The target is small ribosomal subunit protein bS6 from Bacteroidota.

Target sequence: MNNYELMVIFTPVLSDDEFKAAQKKYAALVTENGGSVVAENPWGLKSLAYPIQKKTTGLYWVLEYSAPAEFNEKLKIQMLRDESVLRQLCTKLDKYAVEYNAKKRSGVKTGTEKAVEA

Starting minibinder sequence: SSYLNRMSRAERRRLLRLARRALRLVREIRDPQEAQRRATAVFERAGVKVQIEVLREGGTEYPWIELFAADEDPDTGGEGYRLASLVRALEQ

The two are predicted to dock like this:
């Protein structure tokens, strides 16, 4: 069981309803397959940092979840096959990132100096 | 296997210095587009191919970085990290 943070960039041509349906689809895949959704943030339409498939905008959605590693690999494959997904970026979170995210959600101020080198 | 696990110790130390500098810039610069540009420049001047996203809304911050191996296809994506998590992983 691992903690993950997934950023999905969907094609900007999705309607609002299609965007919400895609979010629900992937969140449900996590929960139906032994995982748990911790948080989700539909950032919506934003300019891309770089062009993807000649698109310059995308619909951003960020999901924090826990899941078995073997399911997580299958989730990534499903997204690669989904024509509405321009890019997905997934990272395994350590316990400090999980704690930081939890504090940010609760409104507790967090120090940014933890990464400052001695 | 992980992109970081395939790196030599020297490569990891170099990447760590870059990641720490980039993280400081992201934390110091309020404008997300300027932070993204400045942090990207740290890696690009060192010849490291990256794509960086700085997302700041509703009190949530996602300074994401995507790293590419020299032969990796950008259209399939590289390996993505939270910048602070990348720093911690490289410190281990």
């Amino acid at each position: 069981m691992n903690n993950y943070e997934l950023m999905v960039i969907f094609t900007p041509v999705l309607s609002d309803d299609e965007f919400k349906a895609a979010q629900k689809k992937y969140a449900a895949l996590v929960t139906e397959n032994g995982g748990s959704v911790v948080a989700e943030n539909p950032w919506g339409l934003k300019s891309l940092a770089y062009p993807i498939q000649k698109k310059t905008t995308g619909l951003y959605w960020v999901l924090e979840y826990s899941a078995p590693a073997e399911f997580n690999e299958k989730l990534k494959i499903q997204m690669l096959r989904d024509e509405s997904v321009l890019r997905q970026l997934c990272t395994k979170l350590d316990k400090y990132a999980v704690e930081y995210n939890a504090k940010k959600r609760s409104g507790v101020k967090t120090g940014t100096e933890k990464a400052v080198e001695a | 296997s992980s992109y970081l696990n395939r790196m030599s110790r020297a490569e990891r130390r170099r990447l760590l210095r870059l990641a720490r500098r980039a993280l400081r810039l992201v934390r110091e610069i309020r404008d997300p587009q300027e932070a993204q540009r400045r942090a990207t420049a740290v890696f690009e001047r060192a010849g490291v191919k990256v794509q960086i996203e700085v997302l700041r809304e509703g009190g949530t911050e996602y300074p994401w970085i995507e790293l590419f191996a020299a032969d990796e296809d950008p259209d399939t994506g590289g390996e993505g990290y939270r910048l602070a998590s990348l720093v911690r992983a490289l410190e281990q």

Every structure and binding outcome here comes from computation, and none from experiment.

## Step 1: Four charged residues

The starting design, our first reference, receives glutamine in place of Arg56, serine in place of Glu57, threonine in place of Arg82 and glutamate in place of Arg88. Arg56 grazes target Trp43, while the other three form salt bridges with target Lys46, Glu5 and Asp94, respectively.

Predicted binding by this variant trails that of the reference, and no reliable pose emerges. Losing those charge pairs is a plausible cause.

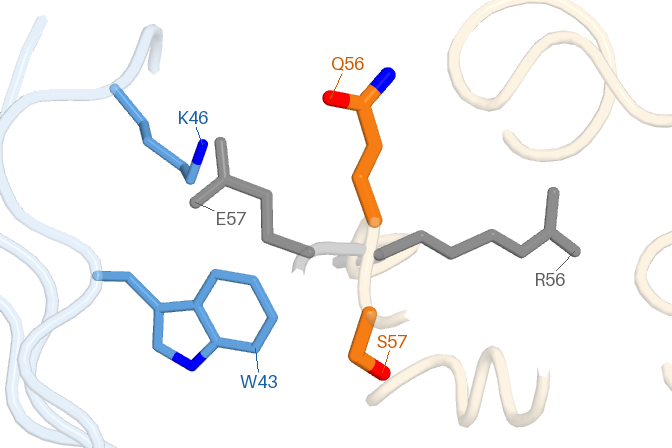
Ser57 and Gln56 are overlaid on the reference pose, with old side chains gray, new ones orange, and target Trp43 and Lys46 blue. Each close-up shows one of several predicted models, with close polar atoms joined by dashes; the text goes by what most predictions agree on, which may be fewer bonds.

## Step 2: Positions 20, 51, 64 and 82

The binder takes asparagine in place of Arg20, leucine in place of Gln51, tyrosine in place of Trp64 and serine in place of Arg82. Arg20 has no lasting target contact. On the strands, Gln51 hydrogen-bonds to target Tyr50, Trp64 covers target Glu5, Met7, Val62 and Leu89, and Arg82 engages target Glu5 and Asn101.

Following these mutations, the binder is expected to bind less tightly. Its placement is uncertain, but leucine cannot supply glutamine's hydrogen bond, nor serine arginine's charge.

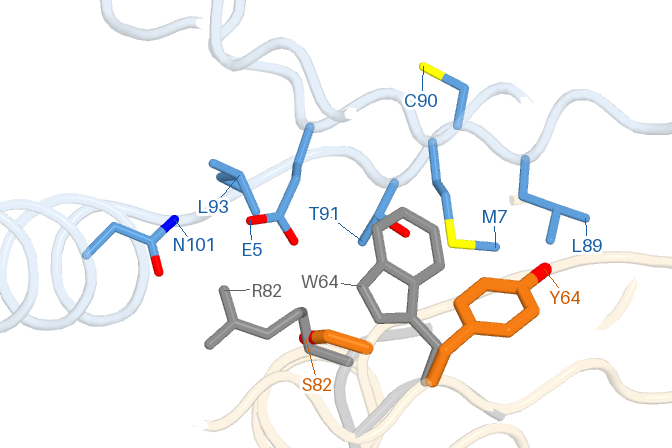
The mutations to Tyr64 and Ser82 appear with target Glu5, Met7, Leu89 and Asn101.

## Step 3: Positions 57 and 88

This step puts tryptophan in place of Glu57 and methionine in place of Arg88. Besides forming salt bridges, the old residues lean on target Trp43 and Tyr96, respectively.

Our model estimates that the pair diminishes binding, and it finds no convincing pose. Hydrophobic side chains can suit aromatic neighbors, but here they probably leave target Lys46 and Asp94 unpaired.

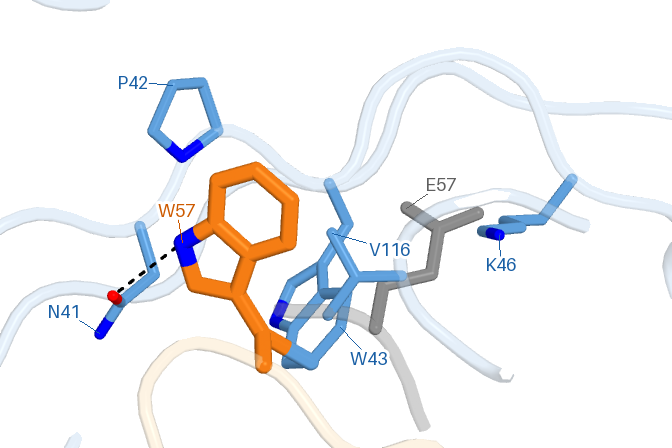
The mutation to Trp57 appears with target Trp43 and Lys46.

## Step 4: Around target Arg87

The mutations are phenylalanine in place of Gln51, arginine in place of Glu66, aspartate in place of Pro74 and serine in place of Arg82. Glu66 and the loop backbone at Pro74 both hold target Arg87. Gln51 meets target Tyr50, and Arg82 pairs with target Glu5.

Computed binding falls behind that of the reference, with no dependable pose. Arginine at 66 may repel target Arg87, though its effect is not isolated.

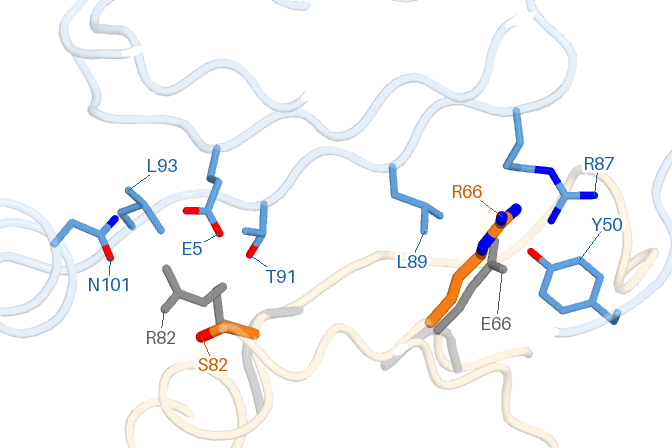
The mutations to Arg66 and Ser82 are overlaid on the reference pose with target Glu5 and Arg87.

## Step 5: Positions 24 and 55

Here histidine goes in place of Arg24, which makes no regular target contact, and arginine in place of Leu55, which rests on target Trp43, Lys46 and Tyr60 from the first strand.

The binder is predicted to bind about as tightly as the reference, which we keep. Arg55 retains leucine's neighbors, probably through its long hydrocarbon stem, and hydrogen-bonds to the backbone of target Ser47. As the pose shifts, binder Glu61 gains target Tyr100 while binder Gly59 loses target Lys104.

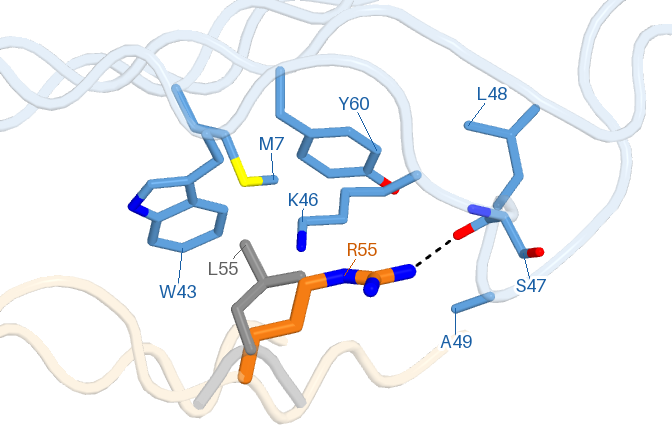
The mutation to Arg55 appears with target Trp43, Lys46, Ser47 and Tyr60.

## Step 6: Two glycines

Tyrosine goes in place of Gly59, whose loop backbone hydrogen-bonds to target Lys104, and tryptophan in place of Gly80, which skims target Leu89, Cys90 and Thr91.

Our model estimates little change in binding, so the reference stays. Tyr59 lies against target Asn41 and Asn101, and Trp80 against target Arg87 and Leu89. Losses may offset these gains: the Lys104 bond disappears, as does packing by binder Leu55 against target Lys46 and binder Glu66 against target Leu89.

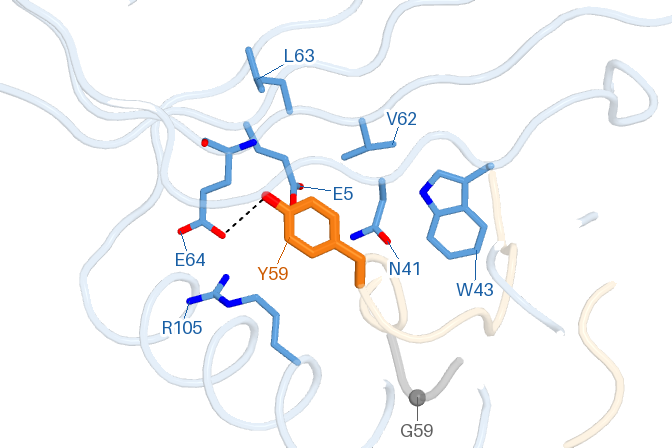
The mutation to Tyr59 appears with target Asn41 and Trp43, the old binder overlaid on the new pose.

## Step 7: Positions 53, 57, 60 and 88

This variant has methionine in place of both Glu53 and Thr60, tryptophan in place of Glu57 and tyrosine in place of Arg88. Glu53 touches target Met7 and hydrogen-bonds to target Tyr60. Glu57 and Thr60 contact target Trp43, and Arg88 pairs with target Asp94.

Its predicted binding trails that of the reference, and its pose is unresolved. As in step 3, added hydrophobic surface apparently fails to repay the lost polar contacts.

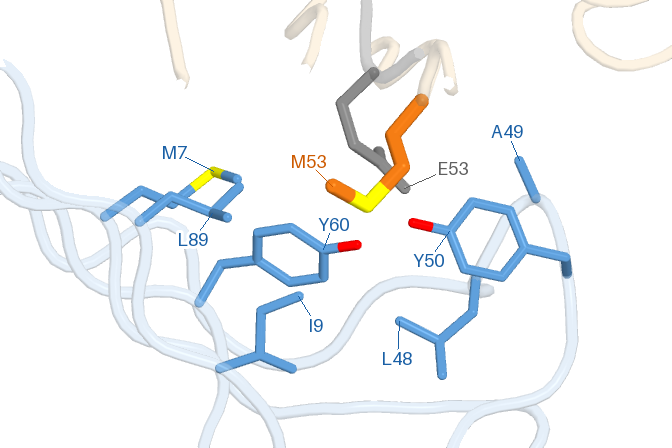
The mutation to Met53 appears with target Met7, Tyr50 and Tyr60.

## Step 8: Positions 55, 59 and 85

Next come methionine in place of Leu55, tyrosine in place of Gly59 and lysine in place of Ser85. Leu55 sits against target Trp43, Lys46 and Tyr60, Gly59 bonds to target Lys104, and Ser85 brushes target Ala97.

Following these mutations, the binder is expected to hold the target less tightly. There is no trustworthy pose to explain why. Tyr59 is tolerated in step 6, which casts some suspicion on the other two.

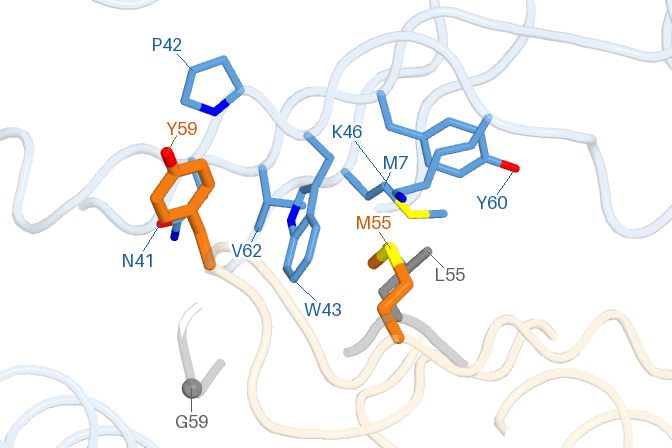
The mutations to Tyr59 and Met55 are overlaid on the reference pose with target Trp43, Lys46 and Tyr60.

## Step 9: Two shorter side chains

Aspartate goes in place of Glu57, the partner of target Lys46, and alanine in place of Arg82, the partner of target Glu5 and Asn101.

Our model estimates that this weakens binding, leaving the placement uncertain. Aspartate keeps its charge while alanine loses both charge and reach, so position 82 is the likelier cause.

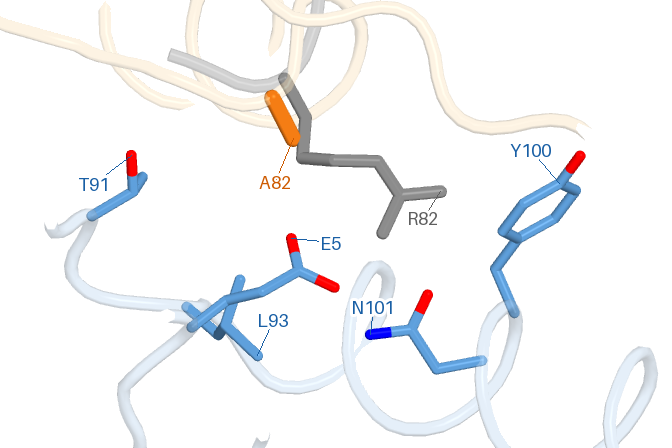
The mutation to Ala82 appears with target Glu5 and Asn101.

## Step 10: Around target Trp43

The binder receives glutamate in place of both Leu55 and Thr60, lysine in place of Tyr62 and leucine in place of Tyr81. The first three old residues all press against target Trp43, while Tyr81 grazes target Thr91.

Modelled binding falls short of the reference's, with no settled pose. Crowding the target's aromatic ring with charges may carry a cost, since charged groups resist leaving water.

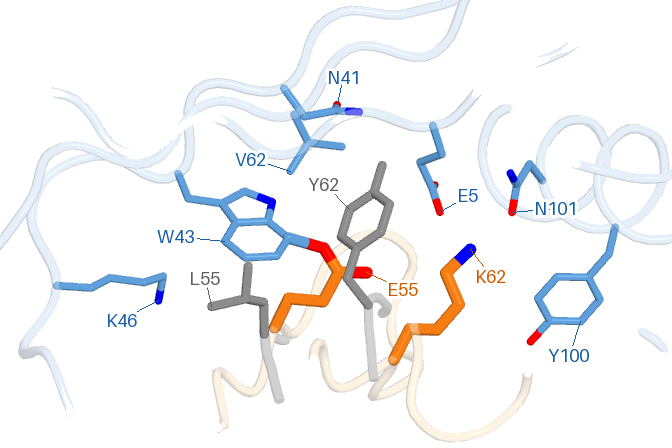
The mutations to Lys62 and Glu55 appear with target Glu5, Trp43 and Lys46.

## Step 11: Positions 20, 36, 51 and 81

This step puts alanine in place of Arg20, arginine in place of both Gln36 and Tyr81, and asparagine in place of Gln51. Only Gln51 has a firm contact, with target Tyr50. Gln36 and Tyr81 just reach target Ala49 and Thr91.

The binder is predicted to bind less tightly and cannot be placed reliably. Asparagine may be too short, or the arginines poorly accommodated, but the contacts do not settle it.

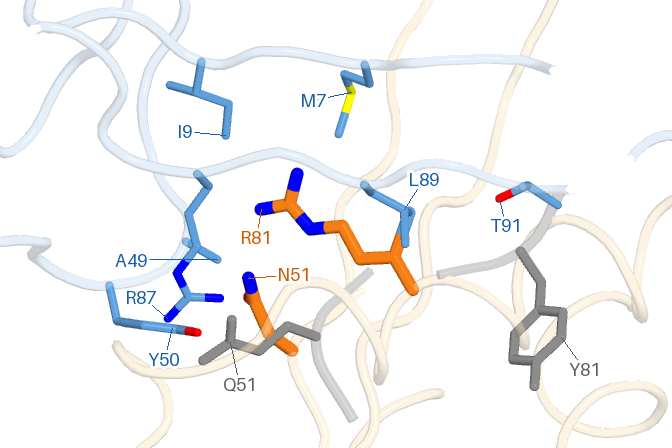
The mutations to Asn51 and Arg81 appear with target Tyr50, Arg87 and Thr91.

## Step 12: Positions 36, 59 and 64

The mutations are glutamate in place of Gln36, arginine in place of Gly59 and tyrosine in place of Trp64. Gln36, on the second helix, skims target Ala49, and Gly59 bonds to target Lys104. Trp64 covers target Glu5, Met7, Val62 and Leu89.

Our model estimates that these boost binding, and the variant becomes the reference. In a shifted pose, Tyr64 gives up target Val62 but keeps its other neighbors and hydrogen-bonds to target Glu5. Glu36 and Arg59 make little contact. A ring with a hydroxyl plausibly suits this hydrophobic patch bordered by an acid, although Tyr64 does not rescue the combination in step 2.

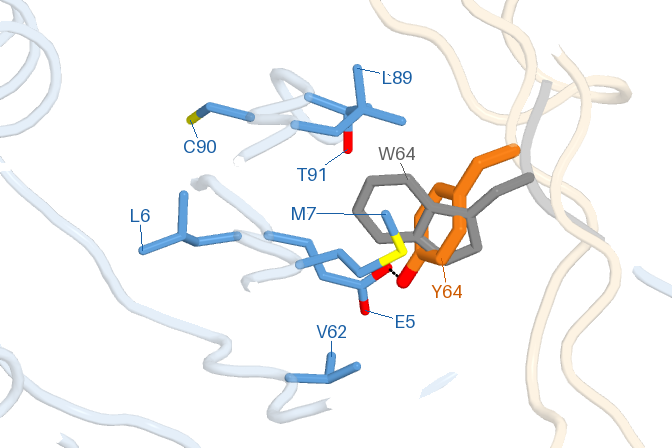
The mutation to Tyr64 appears with target Glu5, Met7, Val62 and Leu89.

## Step 13: The first two strands

Now glycine goes in place of Gln51, histidine in place of Glu53, and lysine in place of both Glu57 and Tyr62. In the new reference, Gln51 holds target Tyr50, and Glu53 contacts target Met7, Tyr60 and Arg87. Glu57 has no stable partner, and Tyr62 only brushes target Glu5 and Asn101.

Predicted binding surpasses that of the reference, and all four mutations carry forward. His53 lies against target Met7 and hydrogen-bonds to target Tyr50 and Tyr60, perhaps taking over from Gln51. Lys57 rests on target Trp43, while binder Lys62 and Glu36 form salt bridges with target Glu5 and Lys46, respectively. Lys62 also appears in step 10, so any benefit probably depends on its surroundings.

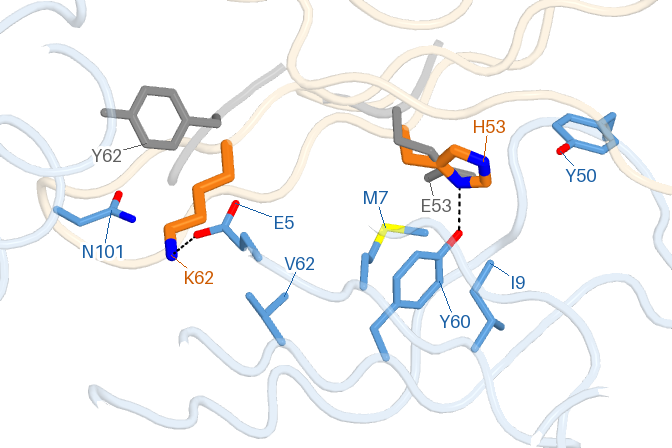
The mutations to His53 and Lys62 appear with target Glu5, Met7, Tyr50 and Tyr60.

## Step 14: Positions 75 and 85

Isoleucine goes in place of Asp75 and leucine in place of Ser85. Asp75, in a loop, hydrogen-bonds to the backbone of target Gln53 and, through its own backbone, to target Arg87. Ser85 lightly touches target Asp94, Ala97 and Glu117.

Following these mutations, the binder is expected to bind far less tightly, with no credible pose. Both sites have polar surroundings that may disfavor branched hydrocarbons.

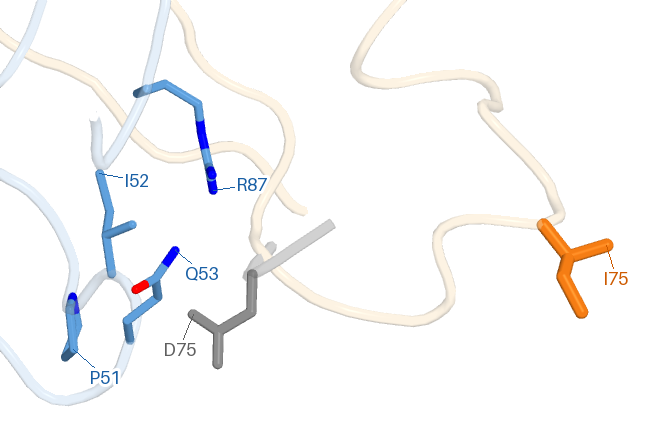
The mutation to Ile75 is overlaid on the reference pose with target Gln53 and Arg87.

## Step 15: Positions 59 and 63

This variant has isoleucine in place of Arg59 and valine in place of Pro63. Arg59 bonds to target Lys104 through its backbone but brings its positive charge near that lysine and target Lys109. Pro63 has no lasting contact.

Our model estimates that the pair boosts binding, making this the reference. Ile59 keeps the backbone bond and nestles against target Lys104 and Gly107, while Val63 grazes target Glu117. Reduced repulsion could help, as could valine's better fit to a strand.

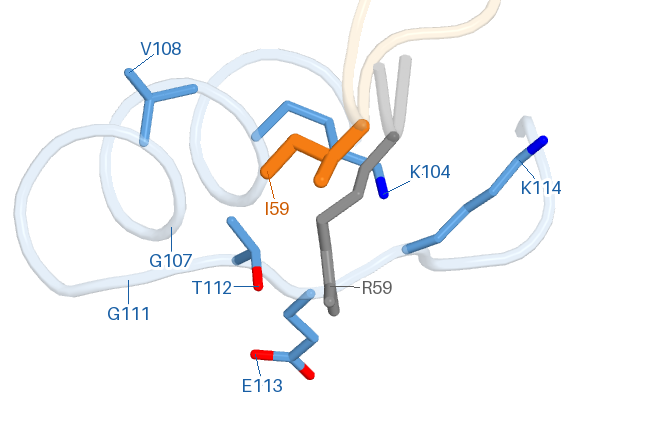
The mutation to Ile59 appears with target Lys104 and Gly107.

## Step 16: Three lysines

Lysine goes in place of His53, Leu55 and Arg82. Together, His53 and Leu55 cover target Met7, Trp43, Lys46, Tyr50 and Tyr60. Arg82 links target Glu5, Asn101 and Glu117.

Computed binding falls far below that of the reference, and the pose is unresolved. Lysine probably cannot reproduce histidine's ring packing or arginine's spread of hydrogen bonds. Charge at 55 is a weaker suspect, given step 5.

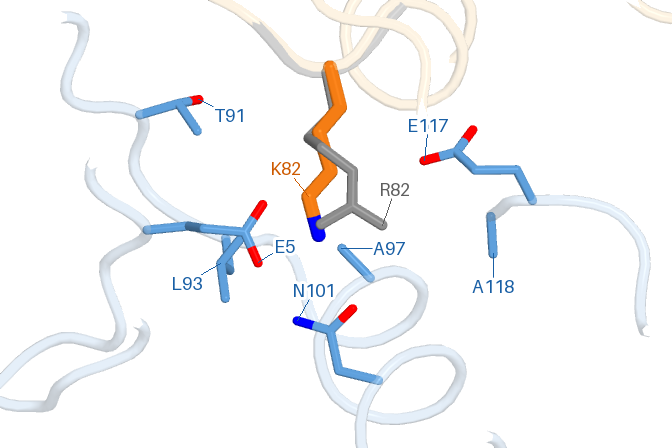
The mutation to Lys82 is overlaid on the reference pose with target Glu5, Asn101 and Glu117.

## Step 17: Positions 52 and 75

The binder takes tyrosine in place of Ile52, which brushes target Ala49 and Tyr50, and glutamine in place of Asp75, now only loosely touching target Pro51, Ile52, Gln53 and Arg87.

It is predicted to bind much less tightly. Neither new residue keeps a target contact, binder His53 loses its packing against target Tyr60, and binder Glu66 loses a hydrogen bond to target Tyr50. The damage may therefore be indirect, through the shape of the strand or loop.

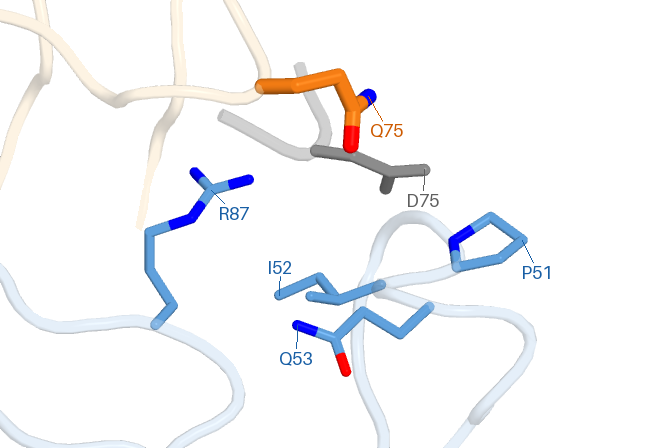
The mutation to Gln75 appears with target Pro51, Ile52, Gln53 and Arg87.

## Step 18: Positions 59, 61, 64 and 88

Here arginine goes in place of Ile59, lysine in place of Glu61, asparagine in place of Tyr64 and phenylalanine in place of Arg88. Ile59 meets target Lys104, Glu61 meets target Tyr100 and Glu117, and Tyr64 meets target Glu5 and Met7. Arg88 holds target Asp94, Tyr96 and Ala118.

Our model estimates that binding drops sharply, and it offers no reliable pose. Removing the ring at 64 and the salt bridge at 88 may both contribute.

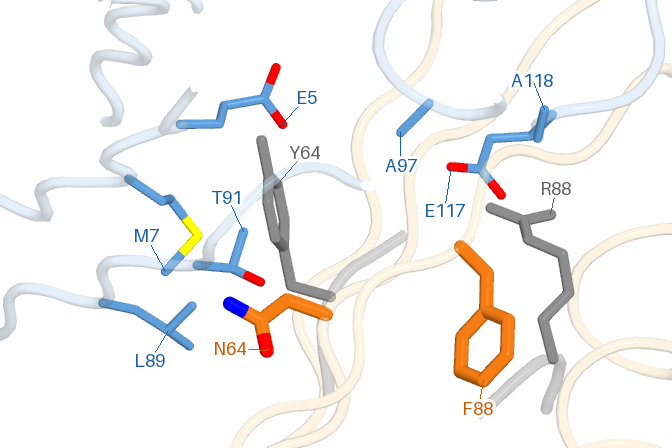
The mutations to Asn64 and Phe88 are overlaid on the reference pose with target Glu5, Met7 and Ala118.

## Step 19: Positions 26 and 59

Isoleucine goes in place of Val26, a first-helix residue without a regular target partner, and arginine in place of Ile59, which lies against target Lys104 and Gly107.

Predicted binding resembles that of the reference, which stays. Arg59 loses the packing but keeps the backbone bond to target Lys104. Unless Ile26 compensates, this side chain matters little, suggesting that Val63 contributes to the gain in step 15.

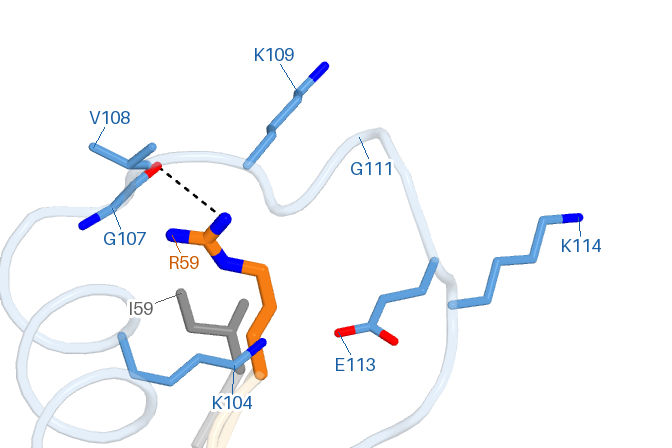
The mutation to Arg59 appears with target Lys104, Gly107 and Lys109.

## The resulting design

The best design is that of step 15, predicted to bind far better than the start and modelled with a confident interface. It carries Glu36, Gly51, His53, Lys57, Ile59, Lys62, Val63 and Tyr64.

Final sequence: SSYLNRMSRAERRRLLRLARRALRLVREIRDPQEAERRATAVFERAGVKVGIHVLRKGITEKVYIELFAADEDPDTGGEGYRLASLVRALEQ

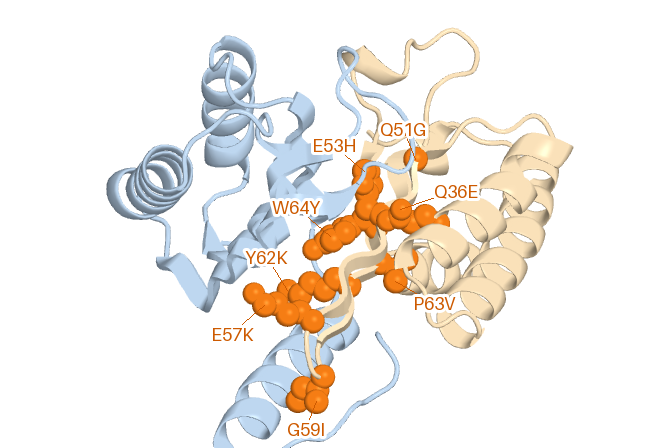
The final complex shows the target in pale blue and the binder in pale orange, with side chains that differ from the start as orange spheres.

## What this target wants

The predictions favor binder strands that combine packing with hydrogen bonds. Polar rings suit positions 53 and 64, with histidine against target Met7, Tyr50 and Tyr60, and tyrosine against target Glu5 and Met7. Binder Leu55, Lys57 and Thr60 supply hydrocarbon surface for target Trp43. At 59, either isoleucine or arginine allows a backbone bond to target Lys104.

Around this center, the predictions favor complementary charges: binder Glu36 and Glu66 for target Lys46 and Arg87, binder Lys62 and Arg82 for target Glu5, and binder Arg88 for target Asp94.

They disfavor replacing binder Arg82, Arg88 or Asp75, reversing the charge at 66, and crowding target Trp43 with acids. Each warning comes from mutations made in combination, so the cost of any single change remains an inference.